Scientist: How does one binder satisfy a surface that mixes acids (E47, E86), bases (R22, R76), aromatic rings (Y51, H80, Y81), greasy L26 and L88, and glycines with no side chain to grip? That is the site on our target, a putative gamma-glutamylcyclotransferase from Methanocella. The binder is an antibody Fv.
Target sequence: MSGISSDVFNVFVYGTLMDRARLNSLIKRIPEMHPAKVSGYRQFYDESVGYQNAERDEGSSIRGVLLSGITAQELRTLDHYEGIGEGLYRRVKVRAFTLDKKSWAEAFMYVKN
Starting design, heavy then light chain: VH: DVQLQESGPGLVKPSQSLSLTCSVTGYSGTSGALWNWIRQFPGNKLEWMGYIDYEGSTLYNPSLKNRVSITRDTSKNQFFLKLNSVTAEDTARYYCTRTQLGKAYWGQGTLVTVSA VL: DIVMTQSQKFMSTSVGDRVSITCKASQNVNKRLAWYQQKPGQSPKLLIYSASTRYTGVPDRFTGSGSGTDFTLTINNMKSEDLADYFCQQLVGTNRTFGAGTKLELK

Predicted structure:
């Protein structure tokens, strides 16, 4: 049993990463996807980057998709796509509620930096 | 106010490794910037080779990934390119760059010729 | 890789003209597209980022437009100092590819 190569993550997405063709072009597979929501954030179109974005807002929620089983390498690829290293977005930890499974999961989410 | 300067040998023999240094002056933040290597071939085609980010994570051009490595020495404000097994097709002007949203800083570039 | 196509390798133009340079992406890059200007003997300089936002100090005669796959850099009232090579670059793929460039020349 190896903990290094077997670690997987959940990622909640609400913008272009919900598109299966985009995911396949980036990580070369379609991961397990579940409709989900995250409370305490609002979604908005951010003119400065030309994408959907998110920021904390206690009375709001975001509907999107939970990607499960994301490997560390795949997460690094998604971070690259989201421009983490150039300050476009930052990655935060959230709790996402899966609408099909009716269950909570810890996940990463990309938000306005 | 960030300035970048490439340095290294201008001539490399086929099958050897190309090693370049980018020296950075001015302020750089600890986040929000990518440190890239980009080359320009005869005929002006530009090719992104890869970057190293503020956490030391790298991303490489897939066509080069078996030959390229990018490393850094943060204590000296330097980052490095190594390109293995070079051929004449690797002859180009090599640039180091610092990029972030709405900012791009380029060095002057250094010509590297691969010839026997 | 996402292929960036600048179909016009060079364009003849005159001072005062309106010039439009195109760039087409083989996949949707949304607005993660940059334009660079390169004059002879110089490094490329960032001109436009996020498809339409001018970099600091870039004259307002330079306008970027487009989203998705089709992008245009427009120079209104072309000046002699604008004679250069122009490159687009997409920032979506795992390879951050450039177009092959468009050279502006005087008629």
């Amino acid at each position: 049993m190896s903990g290094i190569s077997s670690d997987v993550f959940n990622v909640f997405v609400y913008g272009t990463l919900m598109d299966r063709a985009r995911l396949n072009s980036l990580i070369k597979r379609i991961p397990e996807m579940h409709p989900a929501k995250v409370s305490g954030y609002r979604q908005f179109y951010d003119e400065s980057v030309g994408y959907q974005n998110a920021e904390r807002d206690e009375g709001s929620s975001i509907r999107g998709v939970l990607l499960s089983g994301i490997t560390a390498q795949e997460l690094r690829t998604l971070d690259h796509y989201e421009g983490i290293g150039e300050g476009l977005y930052r990655r935060v930890k959230v709790r996402a509620f899966t609408l099909d499974k009716k269950s909570w999961a810890e996940a990463f989410m990309y938000v306005k930096n | 106010d960030v300035q970048l300067q490439e340095s290294g040998p201008g001539l490399v023999k086929p099958s050897q490794s190309l090693s370049l240094t980018c020296s950075v002056t001015g302020y750089s933040g600890t986040s929000g910037a990518l440190w890239n290597w980009i080359r320009q071939f005869p005929g002006n085609k530009l090719e992104w080779m890869g970057y190293i980010d503020y956490e030391g994570s790298t991303l490489y051009n897939p066509s080069l990934k078996n030959r390229v490595s990018i490393t850094r020495d943060t204590s000296k404000n330097q980052f490095f390119l190594k390109l293995n097994s070079v051929t004449a097709e690797d002859t180009a002007r090599y640039y180091c760059t610092r990029t972030q949203l709405g900012k791009a800083y380029w060095g002057q570039g250094t010509l590297v010729t691969v010839s026997a | 890789d996402i292929v960036m196509t600048q179909s016009q390798k060079f364009m003849s133009t005159s001072v005062g003209d309106r010039v439009s340079i195109t760039c087409k992406a083989s996949q949707n890059v949304n607005k993660r597209l940059a334009w660079y200007q390169q004059k002879p003997g110089q490094s490329p300089k960032l001109l436009i980022y996020s498809a339409s936002t001018r970099y600091t100090g870039v004259p307002d005669r330079f306008t970027g437009s487009g989203s998705g796959t089709d992008f245009t850099l427009t120079i209104n009232n072309m000046k002699s100092e604008d004679l250069a090579d122009y490159f687009c670059q997409q920032l979506v793929g795992t390879n951050r590819t450039f177009g092959a460039g468009t050279k502006l020349e005087l008629k």

Colleague: It needs charge, grease and close fit, each in its place. Nothing here is measured in a lab: a structure prediction model supplies the poses, and its interface score calls every effect. I'll prefix binder residues H: or L:, numbered sequentially along each chain; unprefixed residues are the target's.

Scientist: The first step pairs two swaps in CDR-L3, L:G93T and L:T94H. L:G93 has no steady contact, and L:T94 only grazes L26 and T77. Would you expect the pair to destabilise the complex?

Colleague: Yes, it is predicted to be destabilised, so the baseline stays. The model can't place the variant confidently, so no new contacts can be read. Perhaps polar histidine suits the greasy L26 poorly, but the two swaps can't be separated.

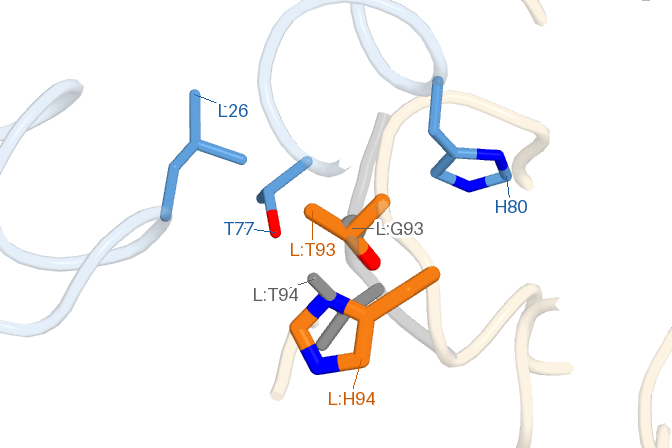
L:T94H and L:G93T near L26, T77 and H80, with old side chains gray, new ones orange and target residues blue. In every panel, a dashed line is a polar contact in that particular model; a bond that most other predictions lack is treated as absent in the text.

Scientist: Next, H:T99Y in CDR-H3, where threonine just brushes E86, with L:T94L, at the spot grazing L26 and T77. How do you categorise the pair?

Colleague: Affinity-enhancing, by prediction, and it becomes the baseline. H:Y99 now lies against E86. L:L94 covers L26, and its backbone hydrogen-bonds to H80. Grease meeting grease at L26 is a likely contributor, though the swaps arrive together.

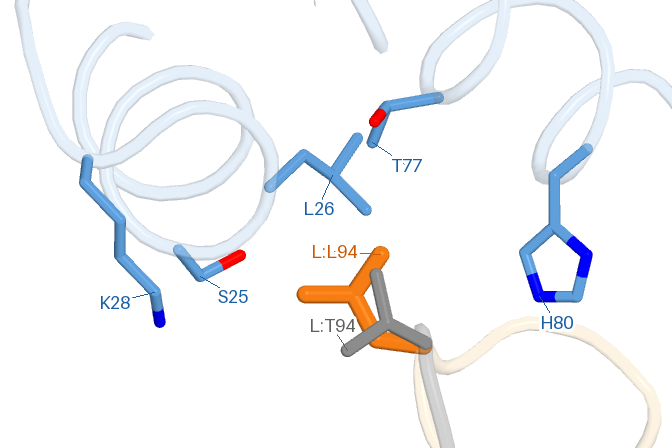
L:T94L beside S25, L26, K28, T77 and H80.

Scientist: This step has three swaps. H:G32Y is in CDR-H1, lightly touching G85 and E86. H:L59Q is in CDR-H2, where leucine packs against H80. L:R96Q is in CDR-L3, where arginine contacts H80, bonds to its backbone and forms a salt bridge with E86. What's the verdict?

Colleague: Unfavourable, with much weaker predicted binding; the baseline holds. No trustworthy pose emerges. Neutral glutamine can't keep the salt bridge to E86, which may matter, but any of the three could be responsible.

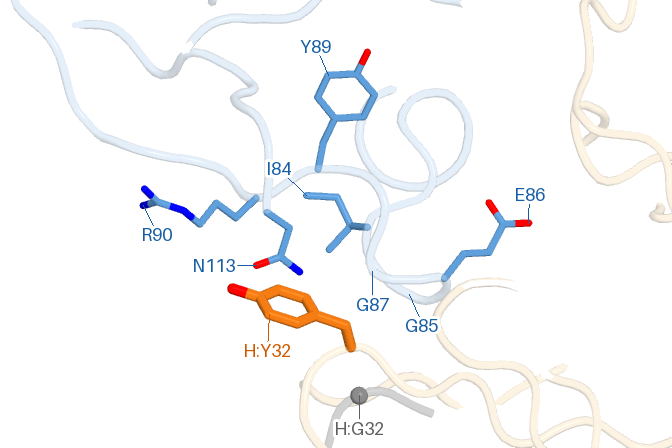
H:G32Y among I84, G85, E86, G87, Y89, R90 and N113.

Scientist: Now L:V92F and L:L94H, both in CDR-L3. L:V92 packs on Y81; L:L94 covers L26 and hydrogen-bonds to H80 through its backbone. Should this pair be avoided?

Colleague: Yes, predicted binding drops sharply, and the baseline is unchanged. The variant's placement is too uncertain to read. Swapping leucine for a more polar ring plausibly costs the cover over L26, but phenylalanine's share is unknown.

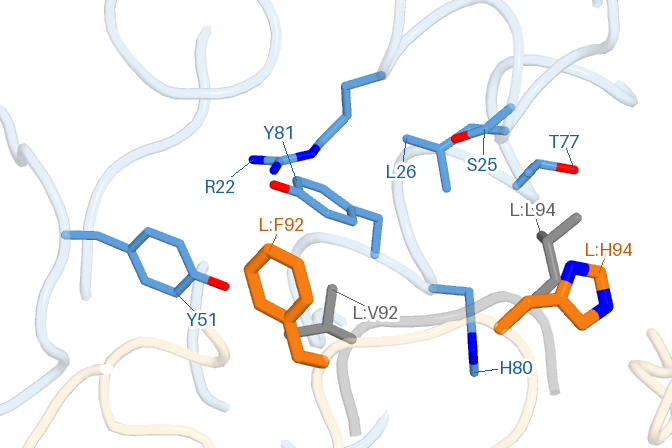
L:V92F and L:L94H with R22, S25, L26, Y51, T77, H80 and Y81.

Scientist: H:A33L comes alone, in CDR-H1. The alanine makes only light contact with G85. How does the variant fare against the baseline?

Colleague: Far worse, by prediction, so alanine stays. The model finds no reliable pose. Leucine is bulkier, and there may be no room for it beside G85.

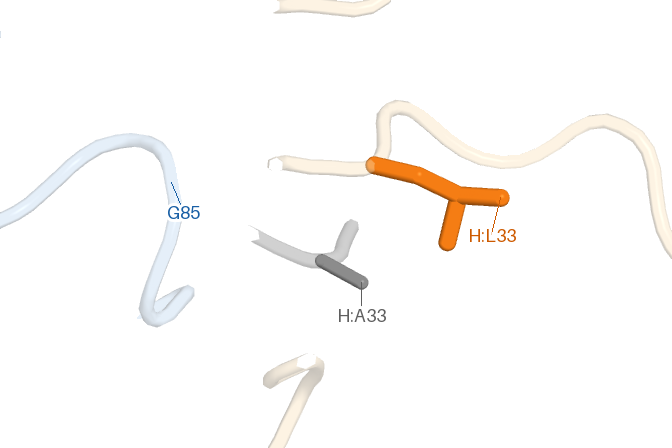
H:A33L facing G85.

Scientist: Another single swap, L:R32T in CDR-L1. The arginine packs on the target's Y51 and L88, hydrogen-bonds to the backbone of Y81 and forms a salt bridge with E86. What outcome do you expect?

Colleague: Likely impaired relative to the baseline, and by a wide margin in the model, so the arginine is kept. The pose becomes unreliable. Threonine is short and uncharged, so it can't replace the salt bridge, and probably not the reach.

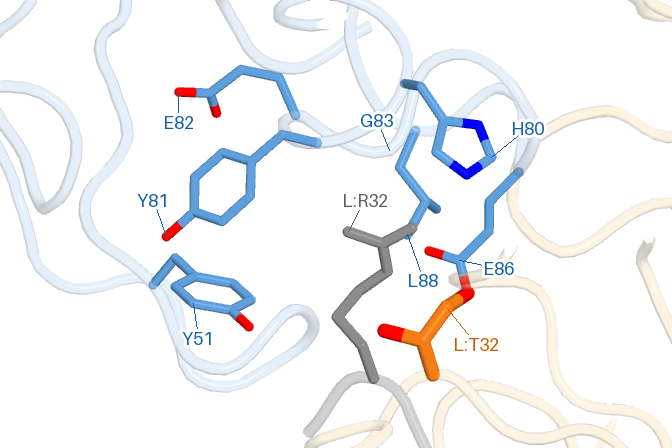
L:R32T near Y51, H80, Y81, E82, G83, E86 and L88.

Scientist: Three CDR-L3 swaps follow: L:V92S, L:L94S and L:R96K. The old residues pack on Y81, cover L26 and pair with E86, respectively; L:L94 and L:R96 also bond to H80. Would you expect them to destabilise the complex?

Colleague: Yes, strongly, according to the prediction, and the baseline stands. Again there is no dependable pose. Lysine keeps the positive charge, so the loss of greasy surface at 92 and 94 is one plausible cause, not an isolated one.

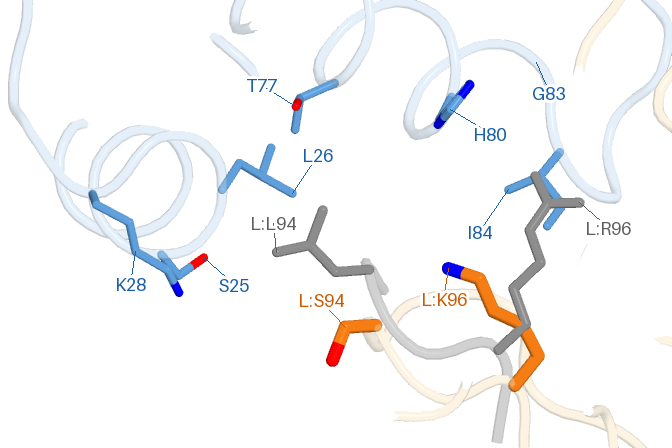
L:R96K and L:L94S with S25, L26, K28, T77, H80, G83 and I84.

Scientist: H:Y51F, in CDR-H2, removes just a hydroxyl. The tyrosine packs on H80 and hydrogen-bonds to it. Categorise this one.

Colleague: Strongly affinity-reducing, as predicted, so the tyrosine remains. The model loses confidence in the pose. Phenylalanine keeps the ring but can't make that hydrogen bond, the likeliest reason.

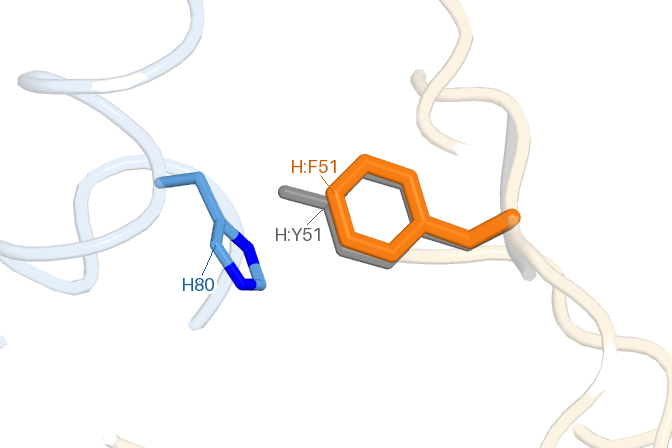
H:Y51F against H80.

Scientist: L:N30F in CDR-L1 is next. The asparagine packs on the target's Y51 and hydrogen-bonds to it. What's the verdict?

Colleague: Favourable: predicted binding improves, and L:F30 joins the baseline. The ring spreads over T16, G50 and Y51. Nearby, L:K31 gains a backbone-to-backbone bond with V49, while L:N28 loses its bond to R22. Broader aromatic contact probably outweighs the lost polar ones.

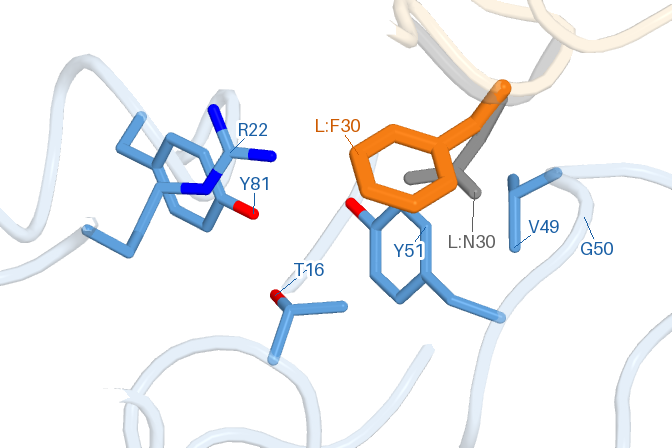
L:N30F among T16, R22, V49, G50, Y51 and Y81.

Scientist: Then H:L101I in CDR-H3 with L:G93R in CDR-L3. H:L101 packs on L88 and pairs with E86 backbone to backbone; L:G93 bonds to H80 through its own backbone. Should we avoid them?

Colleague: Yes, predicted binding falls far, and the baseline stays. With no confident pose, the contacts don't explain why. A large, charged arginine replacing glycine is one suspect, but isoleucine isn't cleared.

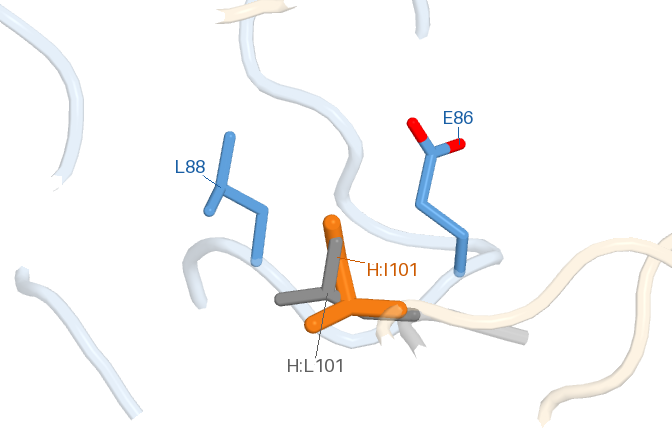
H:L101I near E86 and L88, the variant laid onto the earlier design's pose.

Scientist: H:G32E returns to CDR-H1, where the glycine lightly touches G85 and E86. How does it fare against the baseline?

Colleague: Better, by prediction, so it is carried forward. H:E32 packs on G87 and hydrogen-bonds to N113, a polar partner glycine's lack of side chain couldn't offer. Contacts also shift towards the heavy chain: H:S57 and H:T58 now bond to H80, while L:G93 and L:L94 lose their bonds to it.

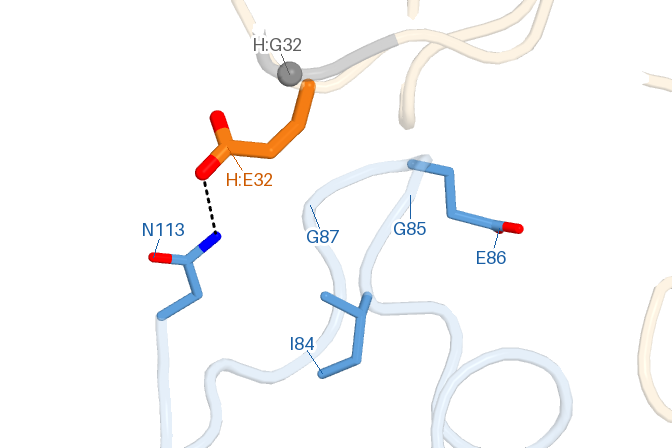
H:G32E with I84, G85, E86, G87 and N113.

Scientist: L:K31L, in CDR-L1, stands alone. The lysine forms a salt bridge with E47, bonds to that residue's backbone, pairs with V49 backbone to backbone and packs on V49 and G50. What outcome do you expect?

Colleague: Likely impaired, and heavily so in the prediction; the lysine stays. The leucine still packs on V49 and G50, but every hydrogen bond and the salt bridge there vanish. L:L94 and L:R96 regain bonds to H80, evidently without compensating. Losing the charge opposite E47 is the likely cause.

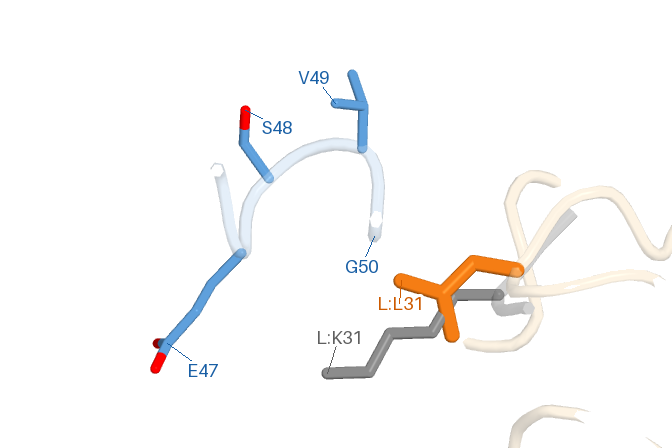
L:K31L near E47, S48, V49 and G50.

Scientist: Three heavy-chain swaps: H:L59V in CDR-H2, where leucine packs on H80, plus H:Y99I and H:L101K in CDR-H3. H:Y99 packs on E86; H:L101 packs on L88 and pairs with E86's backbone. Would you expect destabilisation?

Colleague: Yes, the complex is predicted to be weaker, and the baseline stays. H:V59 still packs on H80, but H:I99 only grazes G85 and E86, and H:K101 keeps its backbone bond while losing L88. H:E32 also loses its contacts. Charged lysine is probably a poor match for greasy L88, though blame can't be assigned.

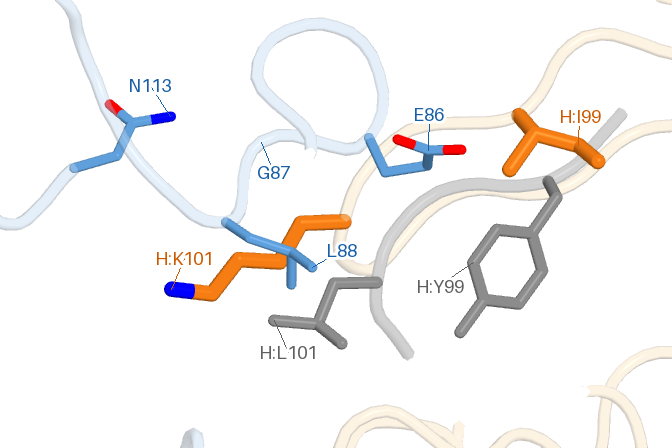
H:L101K and H:Y99I with E86, G87, L88 and N113.

Scientist: H:A33K in CDR-H1 and H:L59N in CDR-H2 come together. The alanine shares a backbone-to-backbone bond with G85; the leucine packs on H80. How do you categorise them?

Colleague: Strongly affinity-reducing in the prediction, so neither is kept. H:N59 packs on R76 and hydrogen-bonds to H80, but H:K33 finds no steady contact and the whole pose shifts, costing H:E32 its contacts. Lysine may be too big for the alanine's place; the pairing leaves that unproven.

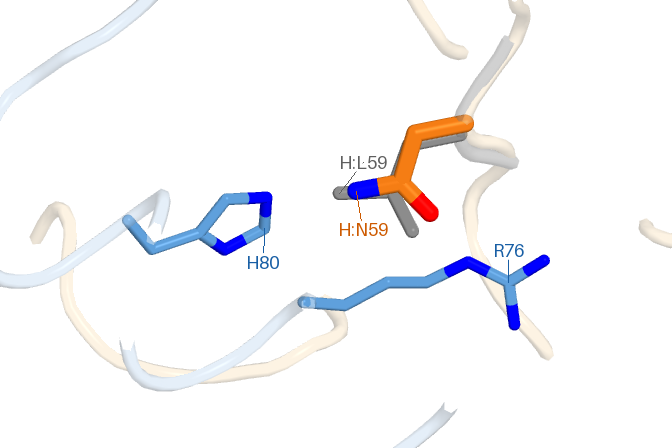
H:L59N near R76 and H80, the old binder laid onto the new pose.

Scientist: H:L101V, in CDR-H3, replaces the leucine that packs on L88 and pairs with E86's backbone. L:V92I, in CDR-L3, replaces a valine lightly touching R22 and Y81. What's the verdict?

Colleague: Favourable: predicted binding improves, and both swaps enter the baseline. H:V101 keeps the backbone bond and packs on E86 and L88. L:I92 packs on Y51 and Y81, perhaps because it is slightly larger and just as greasy. Credit stays shared.

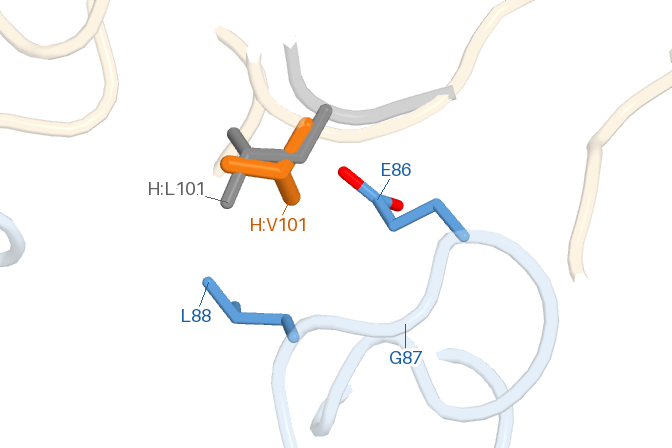
H:L101V beside E86, G87 and L88.

Scientist: Consider H:D53P and H:Y54H in CDR-H2, both replacing residues that pack on G85, with L:S50H in CDR-L2, where serine packs on S48 and bonds to its backbone. Should these be avoided?

Colleague: No, together they are predicted to boost binding, and they become the baseline. H:P53 barely meets G85 and H:H54 has no steady contact, while L:H50 packs on V49. H:S57 gains R76 and a backbone bond to H80. Contacts are both lost and won, so they don't really explain the gain.

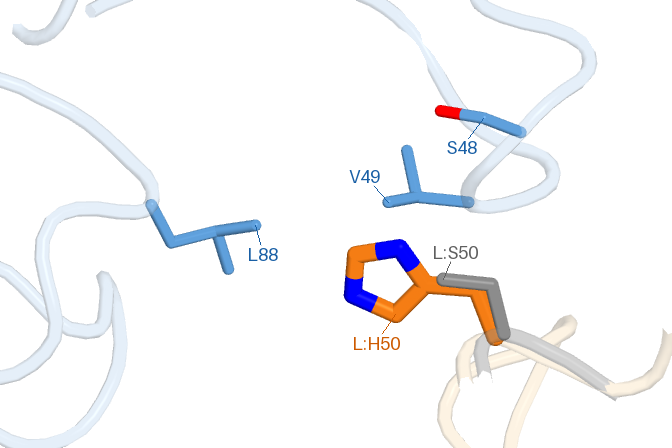
L:S50H with S48, V49 and L88.

Scientist: Where does that leave the design?

Colleague: That was the last step, so this baseline is the overall best, predicted to be far better than the start.
Final design, heavy then light chain: VH: DVQLQESGPGLVKPSQSLSLTCSVTGYSGTSEALWNWIRQFPGNKLEWMGYIPHEGSTLYNPSLKNRVSITRDTSKNQFFLKLNSVTAEDTARYYCTRYQVGKAYWGQGTLVTVSA VL: DIVMTQSQKFMSTSVGDRVSITCKASQNVFKRLAWYQQKPGQSPKLLIYHASTRYTGVPDRFTGSGSGTDFTLTINNMKSEDLADYFCQQLIGLNRTFGAGTKLELK

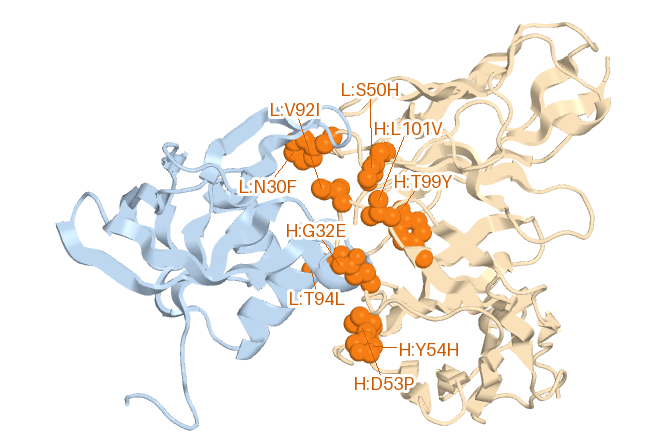
The whole final complex, target pale blue and binder pale orange, with side chains that differ from the start as orange spheres.

Scientist: So what does this target want from a binder?

Colleague: The predictions favor positive charge facing the acids. L:K31 answers E47 and L:R32 answers E86, and each fails badly when swapped alone for a neutral residue. L:R96 also pairs with E86, but its swaps, even to lysine, always came in company.

Scientist: And around H80 and the rings?

Colleague: Keep H:Y51 with its hydroxyl, and an aromatic at L:30 over the target's Y51. A greasy residue at H:59 looks sensible for H80, less certainly. At L:94, leucine over L26 is favored above histidine or serine; at L:92, isoleucine appears in a better design, phenylalanine and serine in worse ones. All of those were bundled.

Scientist: What about the glycine-rich edge?

Colleague: Keep H:33 small: leucine alone is predicted to do great harm, and lysine fares badly in company. H:E32 suits N113. H:Y99 against E86 and a compact greasy H:V101 against L88 look favorable, with shared credit. I'd leave L:G93 alone, since both bundles replacing it score worse, and treat the gains from H:P53, H:H54 and L:H50 as real in the model but unexplained.